Substitutions in a nanobody against ClpS

The target is the Clp protease adaptor ClpS from an Acidobacteriota bacterium: MTQTITRKEREDRSLEEKAPLFNVVLLNDDDHSYDYVIEMLQKIFCFSWQQAYDHAVEVDFTGRTILITCGLEEAQFARDQVHSYGVDHRIPHCRGSMSAIIEPAEPSAS

The starting binder is a nanobody, numbered sequentially along its chain: QVQLVETGGGLVQPGGSLRLSCTASGFTFSDRIMTWYRQAPGKQRELVAVISAGGDRTNYTDSVRGRFTISRDNTKNMVYLQMNSLKPEDTAVYYCNVLLIDSWGQGTQVTVSS

Here is the predicted structure of the unmutated complex.
Amino acid sequence: MTQTITRKEREDRSLEEKAPLFNVVLLNDDDHSYDYVIEMLQKIFCFSWQQAYDHAVEVDFTGRTILITCGLEEAQFARDQVHSYGVDHRIPHCRGSMSAIIEPAEPSAS
Amino acid sequence: QVQLVETGGGLVQPGGSLRLSCTASGFTFSDRIMTWYRQAPGKQRELVAVISAGGDRTNYTDSVRGRFTISRDNTKNMVYLQMNSLKPEDTAVYYCNVLLIDSWGQGTQVTVSS
Repeated sequence: MTQTITRKEREDRSLEEKAPLFNVVLLNDDDHSYDYVIEMLQKIFCFSWQQAYDHAVEVDFTGRTILITCGLEEAQFARDQVHSYGVDHRIPHCRGSMSAIIEPAEPSAS
Repeated sequence: QVQLVETGGGLVQPGGSLRLSCTASGFTFSDRIMTWYRQAPGKQRELVAVISAGGDRTNYTDSVRGRFTISRDNTKNMVYLQMNSLKPEDTAVYYCNVLLIDSWGQGTQVTVSS
């Protein structure tokens, strides 16, 4: 008597790059020092000192900087970490965290 | 691809001046913040100067403030570093770069020696 085992093939993934991507964008304000921004970005995003400094320059000079591009749930988590990081104790009138927003990442033009 | 070509380095006596130039291609130059870095032997690369896309904002590391001036020409896709009152501690290879982009040229050697 021979027993036959049918192996179900795993359903293959249809596409590798199908999920929409979002930018987490840090917005400038005058209530946070360069040291605060560098420390925050290193802690939340595990940036090197140089990466964090470069982002601090960009947000200071242009009003915004894109921190990461990722899926929506990760982007929401990152934004919430920025919003909960806290006050800059170096700045007496600082009332809270910096602001971050989420925006759709632009696809390549065709 | 991003391409950066630095020129204008050389040997100069203390107190002298040099003007570095950087030709940039492979990106929309007028939209990007540009920087100068330098790397001395045995040291990490350090930021020297930064300039906004429109050229209206600049910043410098403390050791060069008042002596170095960064500028740009968006019609020629060029960034400049005017270095005055040069000191032996300014000896390094100088690189221009696009802020937040990890793409580097060959750099240009500046040597300040009596």

Every structure and binding outcome here is a computed prediction, with no measurement behind it.

Would R57Y leave the binder holding the target any differently from the starting design?

Prediction: Yes, more weakly. In the binder's CDR2, Arg57 forms a salt bridge with target Asp60, hydrogen bonds to its backbone and packs against target Phe61. Tyrosine yields no reliable pose, perhaps because it lacks the positive charge. The starting sequence remains the working design.

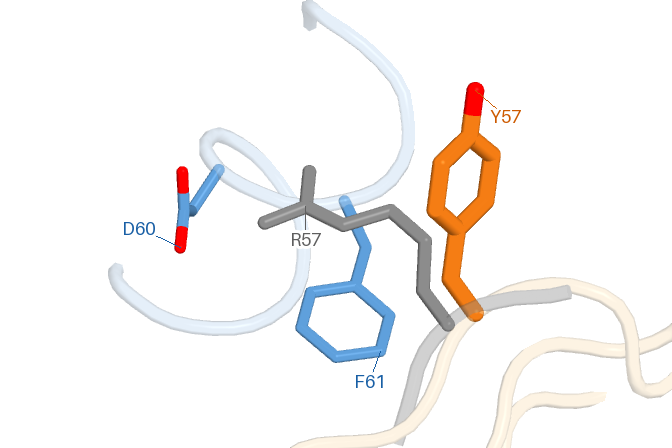
R57Y beside target Asp60 and Phe61, with the old side chain gray, the new one orange and target residues blue. Throughout, dashed lines are the polar contacts of just the one model drawn; the text follows the consensus of the predictions, so the two can differ.

What effect does L99E have on binding?

Prediction: It impairs binding severely. Binder Leu99, in CDR3, rests against target Asp54, Val57 and Glu58. The variant cannot be placed with confidence, plausibly because the two acidic target residues repel glutamate.

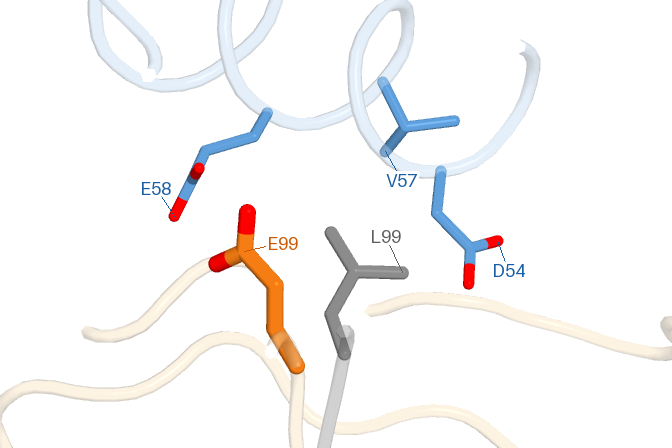
L99E overlaid on the earlier pose, with target Asp54, Val57 and Glu58.

I need a binder at least as good as the working design. Does I33V clear that bar?

Prediction: No, it falls short. Binder Ile33, in CDR1, packs against target Glu58 and Phe61. Valine, one carbon smaller, gives up those contacts and only grazes target Thr62, suggesting that isoleucine's reach matters.

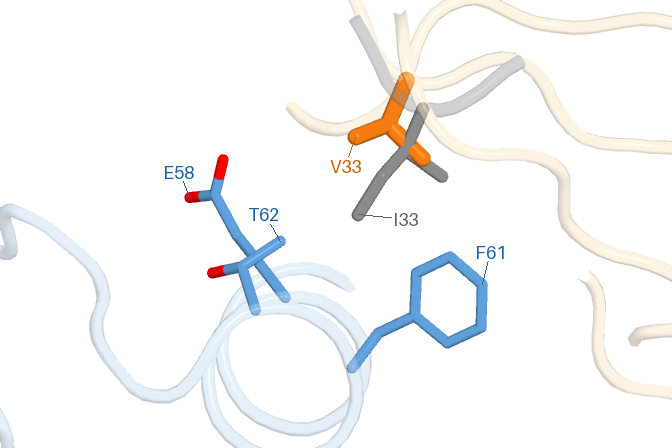
I33V with target Glu58, Phe61 and Thr62.

What does S52G do to affinity for the target?

Prediction: Nothing meaningful. Binder Ser52, in CDR2, lies against target Phe61, which glycine merely brushes. The serine side chain seems to contribute little, though the working design keeps it.

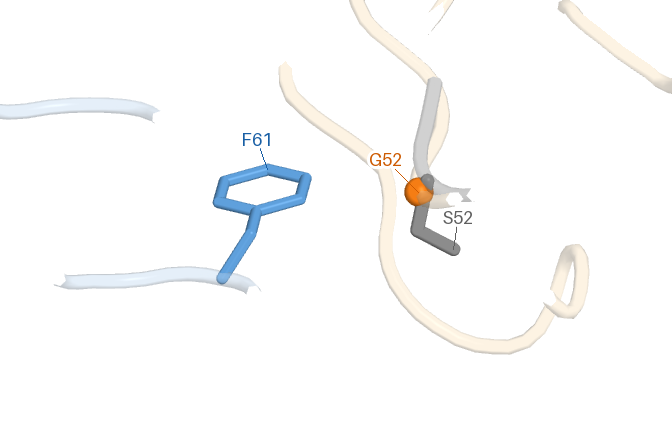
S52G with target Phe61.

Consider I33G. Does it raise, lower or preserve binding?

Prediction: It lowers binding sharply. Glycine removes the binder side chain that packs against target Glu58 and Phe61, and no dependable pose emerges. The loss exceeds that with valine, as expected if nonpolar packing here supports the interface.

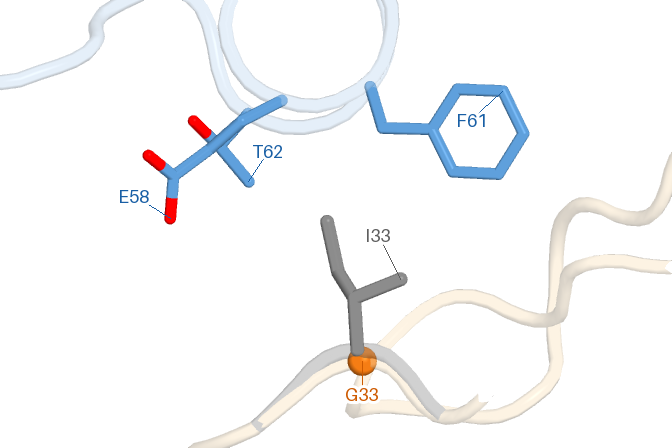
I33G overlaid on the earlier pose, with target Glu58, Phe61 and Thr62.

Would R57K bind any differently from the working design?

Prediction: No, essentially the same. Lysine still packs against target Phe61 but lacks arginine's salt bridge and backbone hydrogen bond with target Asp60. A long, positive side chain near that acid may be enough without those particular bonds. Arg57 stays in the binder.

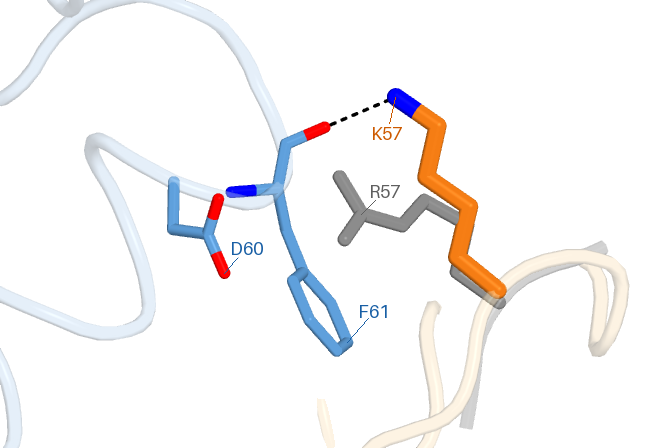
R57K with target Asp60 and Phe61.

How does I33Y affect binding?

Prediction: It impairs binding greatly. Where binder Ile33 fits against target Glu58 and Phe61, tyrosine leaves the pose uncertain. Its ring is probably too bulky, so this position appears sensitive to size in both directions.

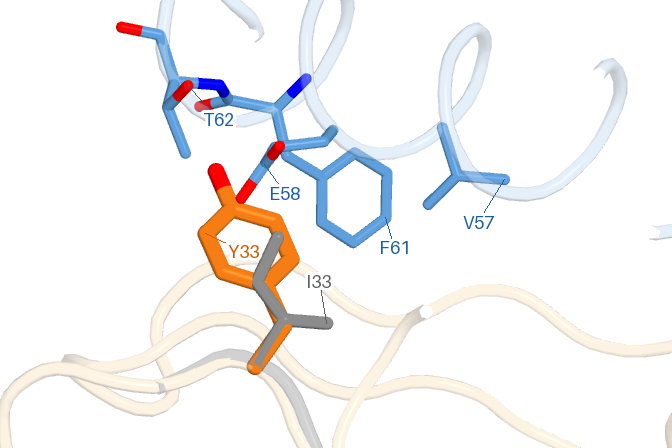
I33Y overlaid on the earlier pose, with target Val57, Glu58, Phe61 and Thr62.

Does R57Q at least match the working design?

Prediction: No, it falls far short. Glutamine can donate hydrogen bonds but cannot replace arginine's salt bridge to target Asp60, and no trustworthy pose results. Both neutral replacements lose ground while lysine holds steady, which points to charge as the useful feature.

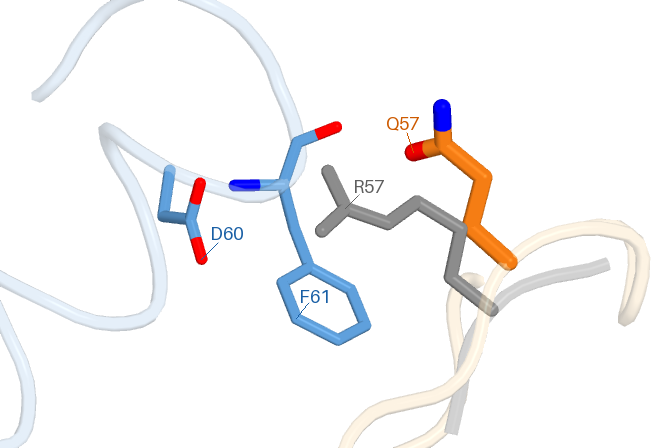
R57Q with target Asp60 and Phe61.

What does S52F do to the binder's affinity?

Prediction: It lowers it. Phenylalanine keeps serine's contact with target Phe61 and adds target Thr62, while binder Trp104 comes to rest on target Gln50. However, binder Tyr37 stops packing on Gln50, binder Val50 leaves target Val57, and binder Arg57 loses its hydrogen bond to the target Asp60 backbone. The ring seems to nudge the whole binder out of position.

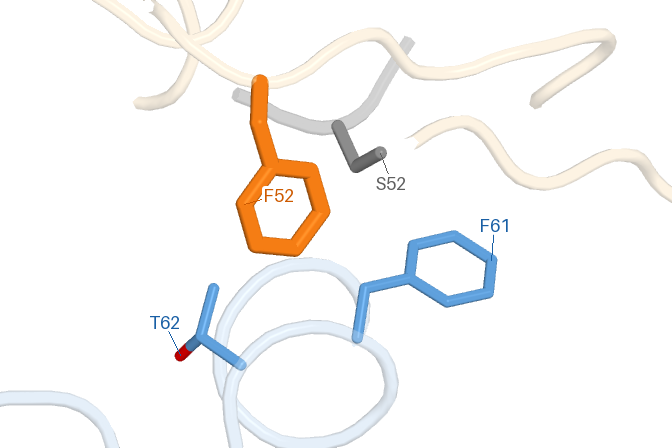
S52F with target Phe61 and Thr62.

Consider S52T. Is binding raised, lowered or preserved?

Prediction: It is lowered. Unlike serine, threonine keeps no consistent contact with target Phe61 or its neighbours. Binder Leu47 and Trp104 pick up target Val57 and Gln50, respectively, but binder Tyr37 lets go of Gln50 and binder Val50 parts from Val57. Position 52 apparently has little room even for an added methyl group.

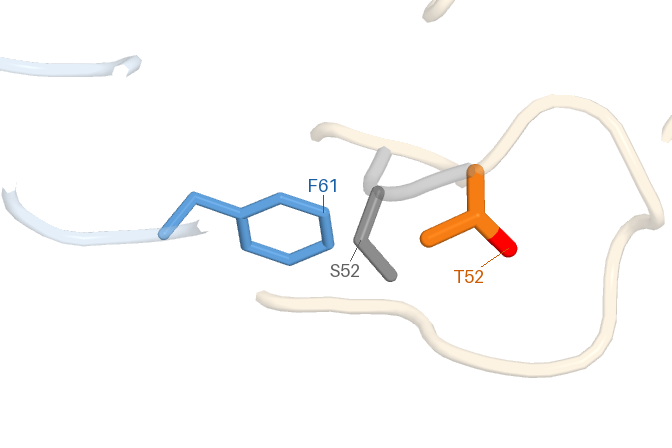
S52T with target Phe61.

Would L99Y change how strongly the binder holds the target?

Prediction: Yes, it binds much more weakly. Leucine's packing against target Asp54, Val57 and Glu58 gives way to an unreliable pose. Tyrosine is neutral, so crowding is a likelier cause here than charge repulsion.

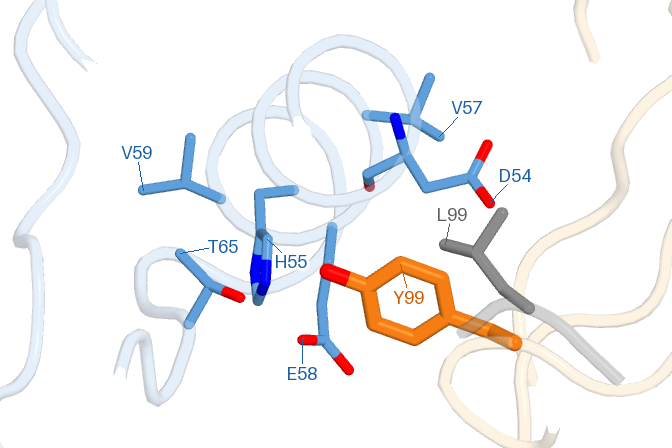
L99Y overlaid on the earlier pose, with target Asp54, His55, Val57, Glu58, Val59 and Thr65.

What effect does L99F have on binding?

Prediction: It impairs binding, though less than tyrosine does. Phenylalanine is nonpolar like leucine, yet it too finds no convincing pose against target Asp54, Val57 and Glu58. An aromatic ring seems too large even without the hydroxyl.

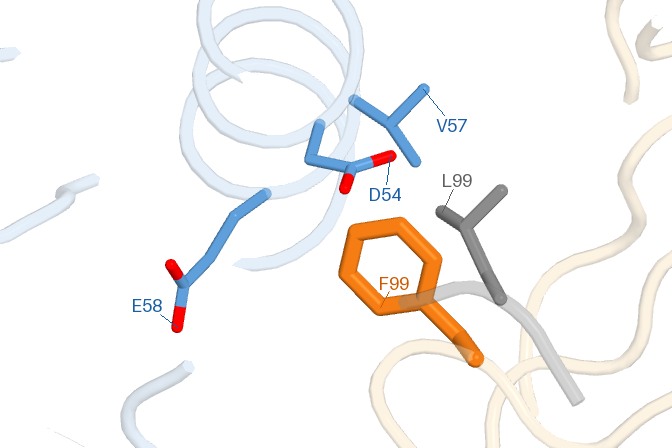
L99F with target Asp54, Val57 and Glu58.

I need to equal the working design or beat it. Does L99V qualify?

Prediction: Yes, it surpasses it. Valine keeps leucine's contact with target Asp54 but drops target Val57 and Glu58. Binder Tyr37 also loses its packing on target Gln50 and its hydrogen bond to Asp54, and binder Val50 loses Val57. These losses do not explain the gain, although a compact side chain may sit more easily against the target helix. L99V enters the working design.

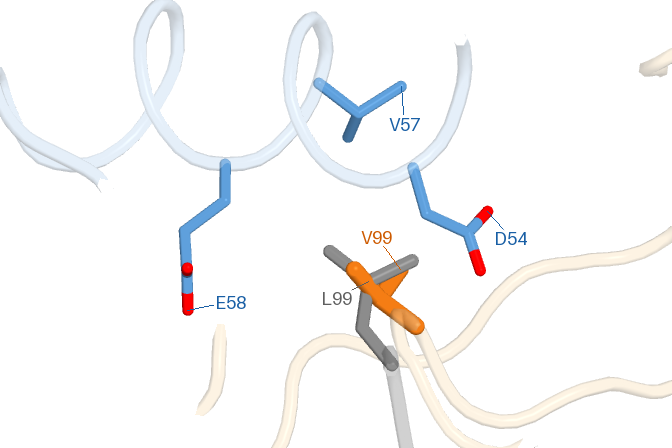
L99V with target Asp54, Val57 and Glu58.

What does I51V do to affinity?

Prediction: Affinity holds steady. At this CDR2 position in the binder, isoleucine and valine alike only skim target Phe61, so there is probably little to gain or lose. Ile51 is retained.

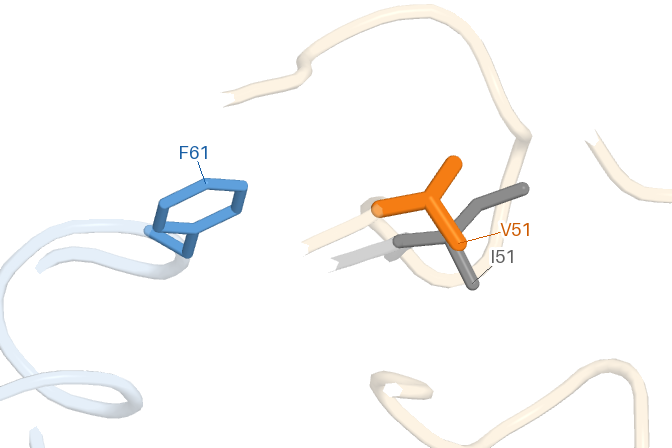
I51V with target Phe61.

Consider L100R. Does it raise, lower or preserve binding?

Prediction: It lowers it. Binder Leu100, in CDR3, packs against target Asp54, His55 and Glu58, and its backbone hydrogen bonds to Asp54. Arginine keeps that bond and the His55 contact, but trades the remaining packing for a salt bridge to Glu58. Pairing the charges apparently does not make up for leucine's fit.

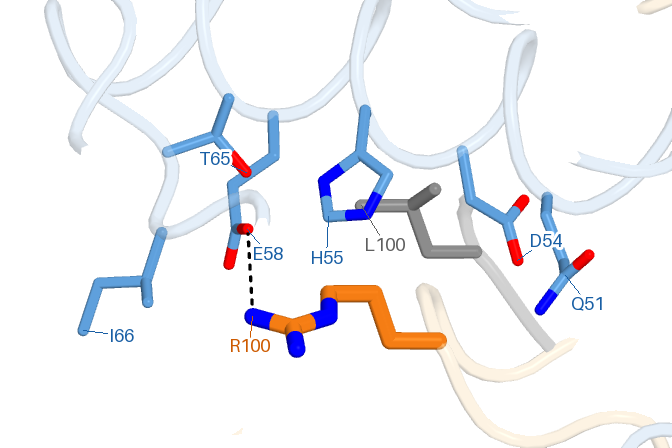
L100R with target Gln51, Asp54, His55, Glu58, Thr65 and Ile66.

Would N59Q bind any differently from the working design?

Prediction: Yes, more strongly. Binder Asn59, in CDR2, packs against target Phe61, and so does glutamine. The extra methylene may let it lie better against the ring, but the contacts alone do not show why it helps. N59Q joins L99V in the working design.

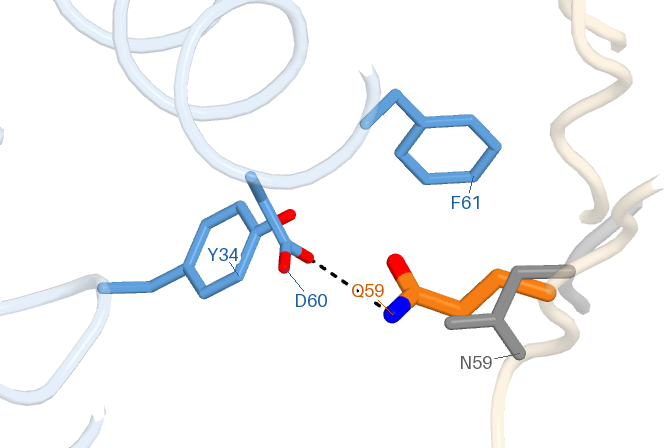
N59Q with target Tyr34, Asp60 and Phe61.

How does L100Y affect binding?

Prediction: It impairs binding severely. Tyrosine keeps leucine's contacts and adds hydrogen bonds to target His55, Glu58 and Thr65. Elsewhere, binder Arg45 meets target Trp49, and binder Leu47 meets target Tyr34 and Val57. Meanwhile, binder Ile33 loses its packing on Val57, and binder Tyr37 its hydrogen bond to target Gln50. The larger side chain may shift the binder unfavorably, and added contacts are no guarantee of better predicted binding.

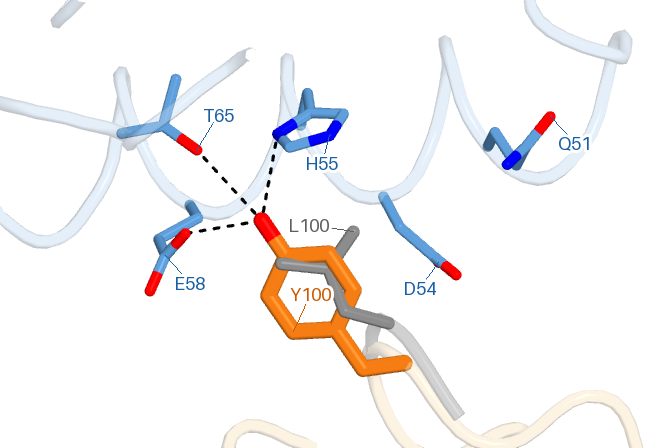
L100Y with target Gln51, Asp54, His55, Glu58 and Thr65.

Is V50I at least as good as the working design?

Prediction: Yes, and it is better. Binder Val50, in CDR2, now packs only against target Phe61. Isoleucine also reaches target Val57, restoring a contact lost with L99V, and its extra carbon plausibly fills out this nonpolar patch. V50I is carried forward.

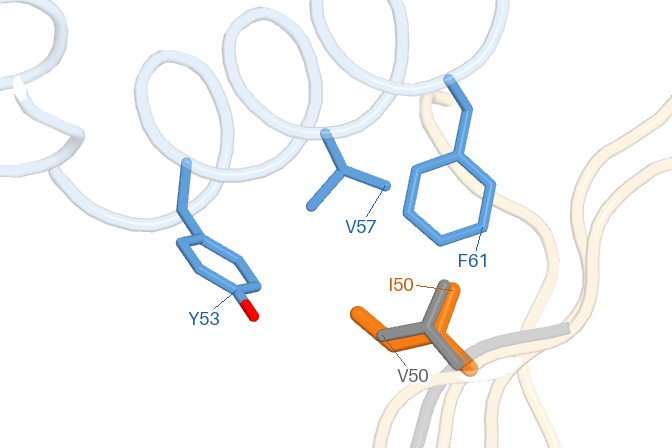
V50I with target Tyr53, Val57 and Phe61.

What does V99W do to the binder's affinity?

Prediction: It lowers it drastically. Binder Val99 sits against target Asp54, whereas the variant adopts a different pose, with tryptophan packing on target Ile68 and Ala78 and hydrogen bonding to target Glu74. Like the other aromatic residues tried here, it is probably too big for the original site. Val99 stays.

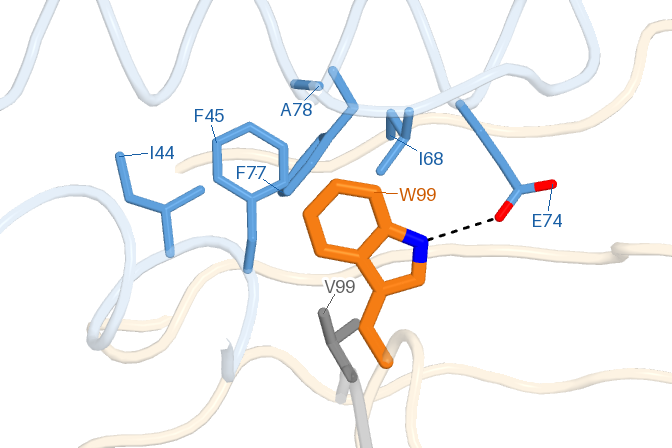
V99W with the earlier binder overlaid on the variant's pose, showing target Ile44, Phe45, Ile68, Glu74, Phe77 and Ala78.

The best design overall is V50I/N59Q/L99V, with a confidently modelled interface and predicted binding far better than at the start: QVQLVETGGGLVQPGGSLRLSCTASGFTFSDRIMTWYRQAPGKQRELVAIISAGGDRTQYTDSVRGRFTISRDNTKNMVYLQMNSLKPEDTAVYYCNVVLIDSWGQGTQVTVSS

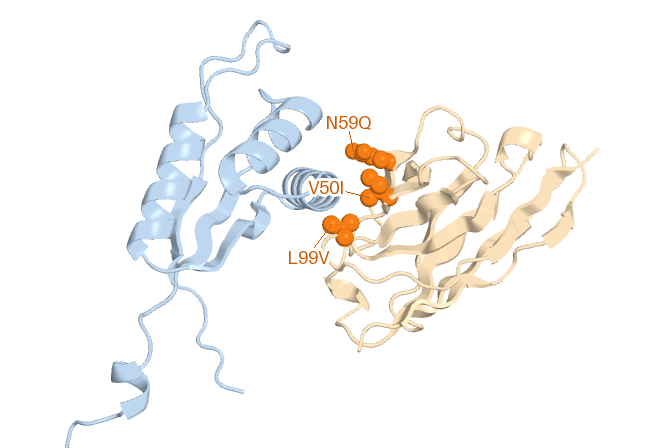
The final complex, with the target pale blue, the binder pale orange and the substituted side chains as orange spheres.

The predictions favor a binder that fits closely against the target's helical surface from Gln50 to Phe61. Target Phe61 is the hub, contacted by binder Ile33, Ile50, Ser52, Arg57 and Gln59. Isoleucine is preferred at binder positions 33 and 50, where it also covers target Val57, and glutamine does better than asparagine at 59. Position 57 calls for a positive side chain, arginine or lysine, near target Asp60, while 52 does best with serine or glycine.

In the binder's CDR3, the predictions favor compact valine at 99 against target Asp54, and leucine at 100 against target Asp54, His55 and Glu58. Binder Tyr37, in the framework, hydrogen bonds to target Gln50, though no substitution tests its worth. The changes predicted to weaken binding are shrinking Ile33, removing the charge at 57, branching at 52, placing glutamate at 99 or arginine at 100, and introducing an aromatic ring at 33, 52, 57, 99 or 100.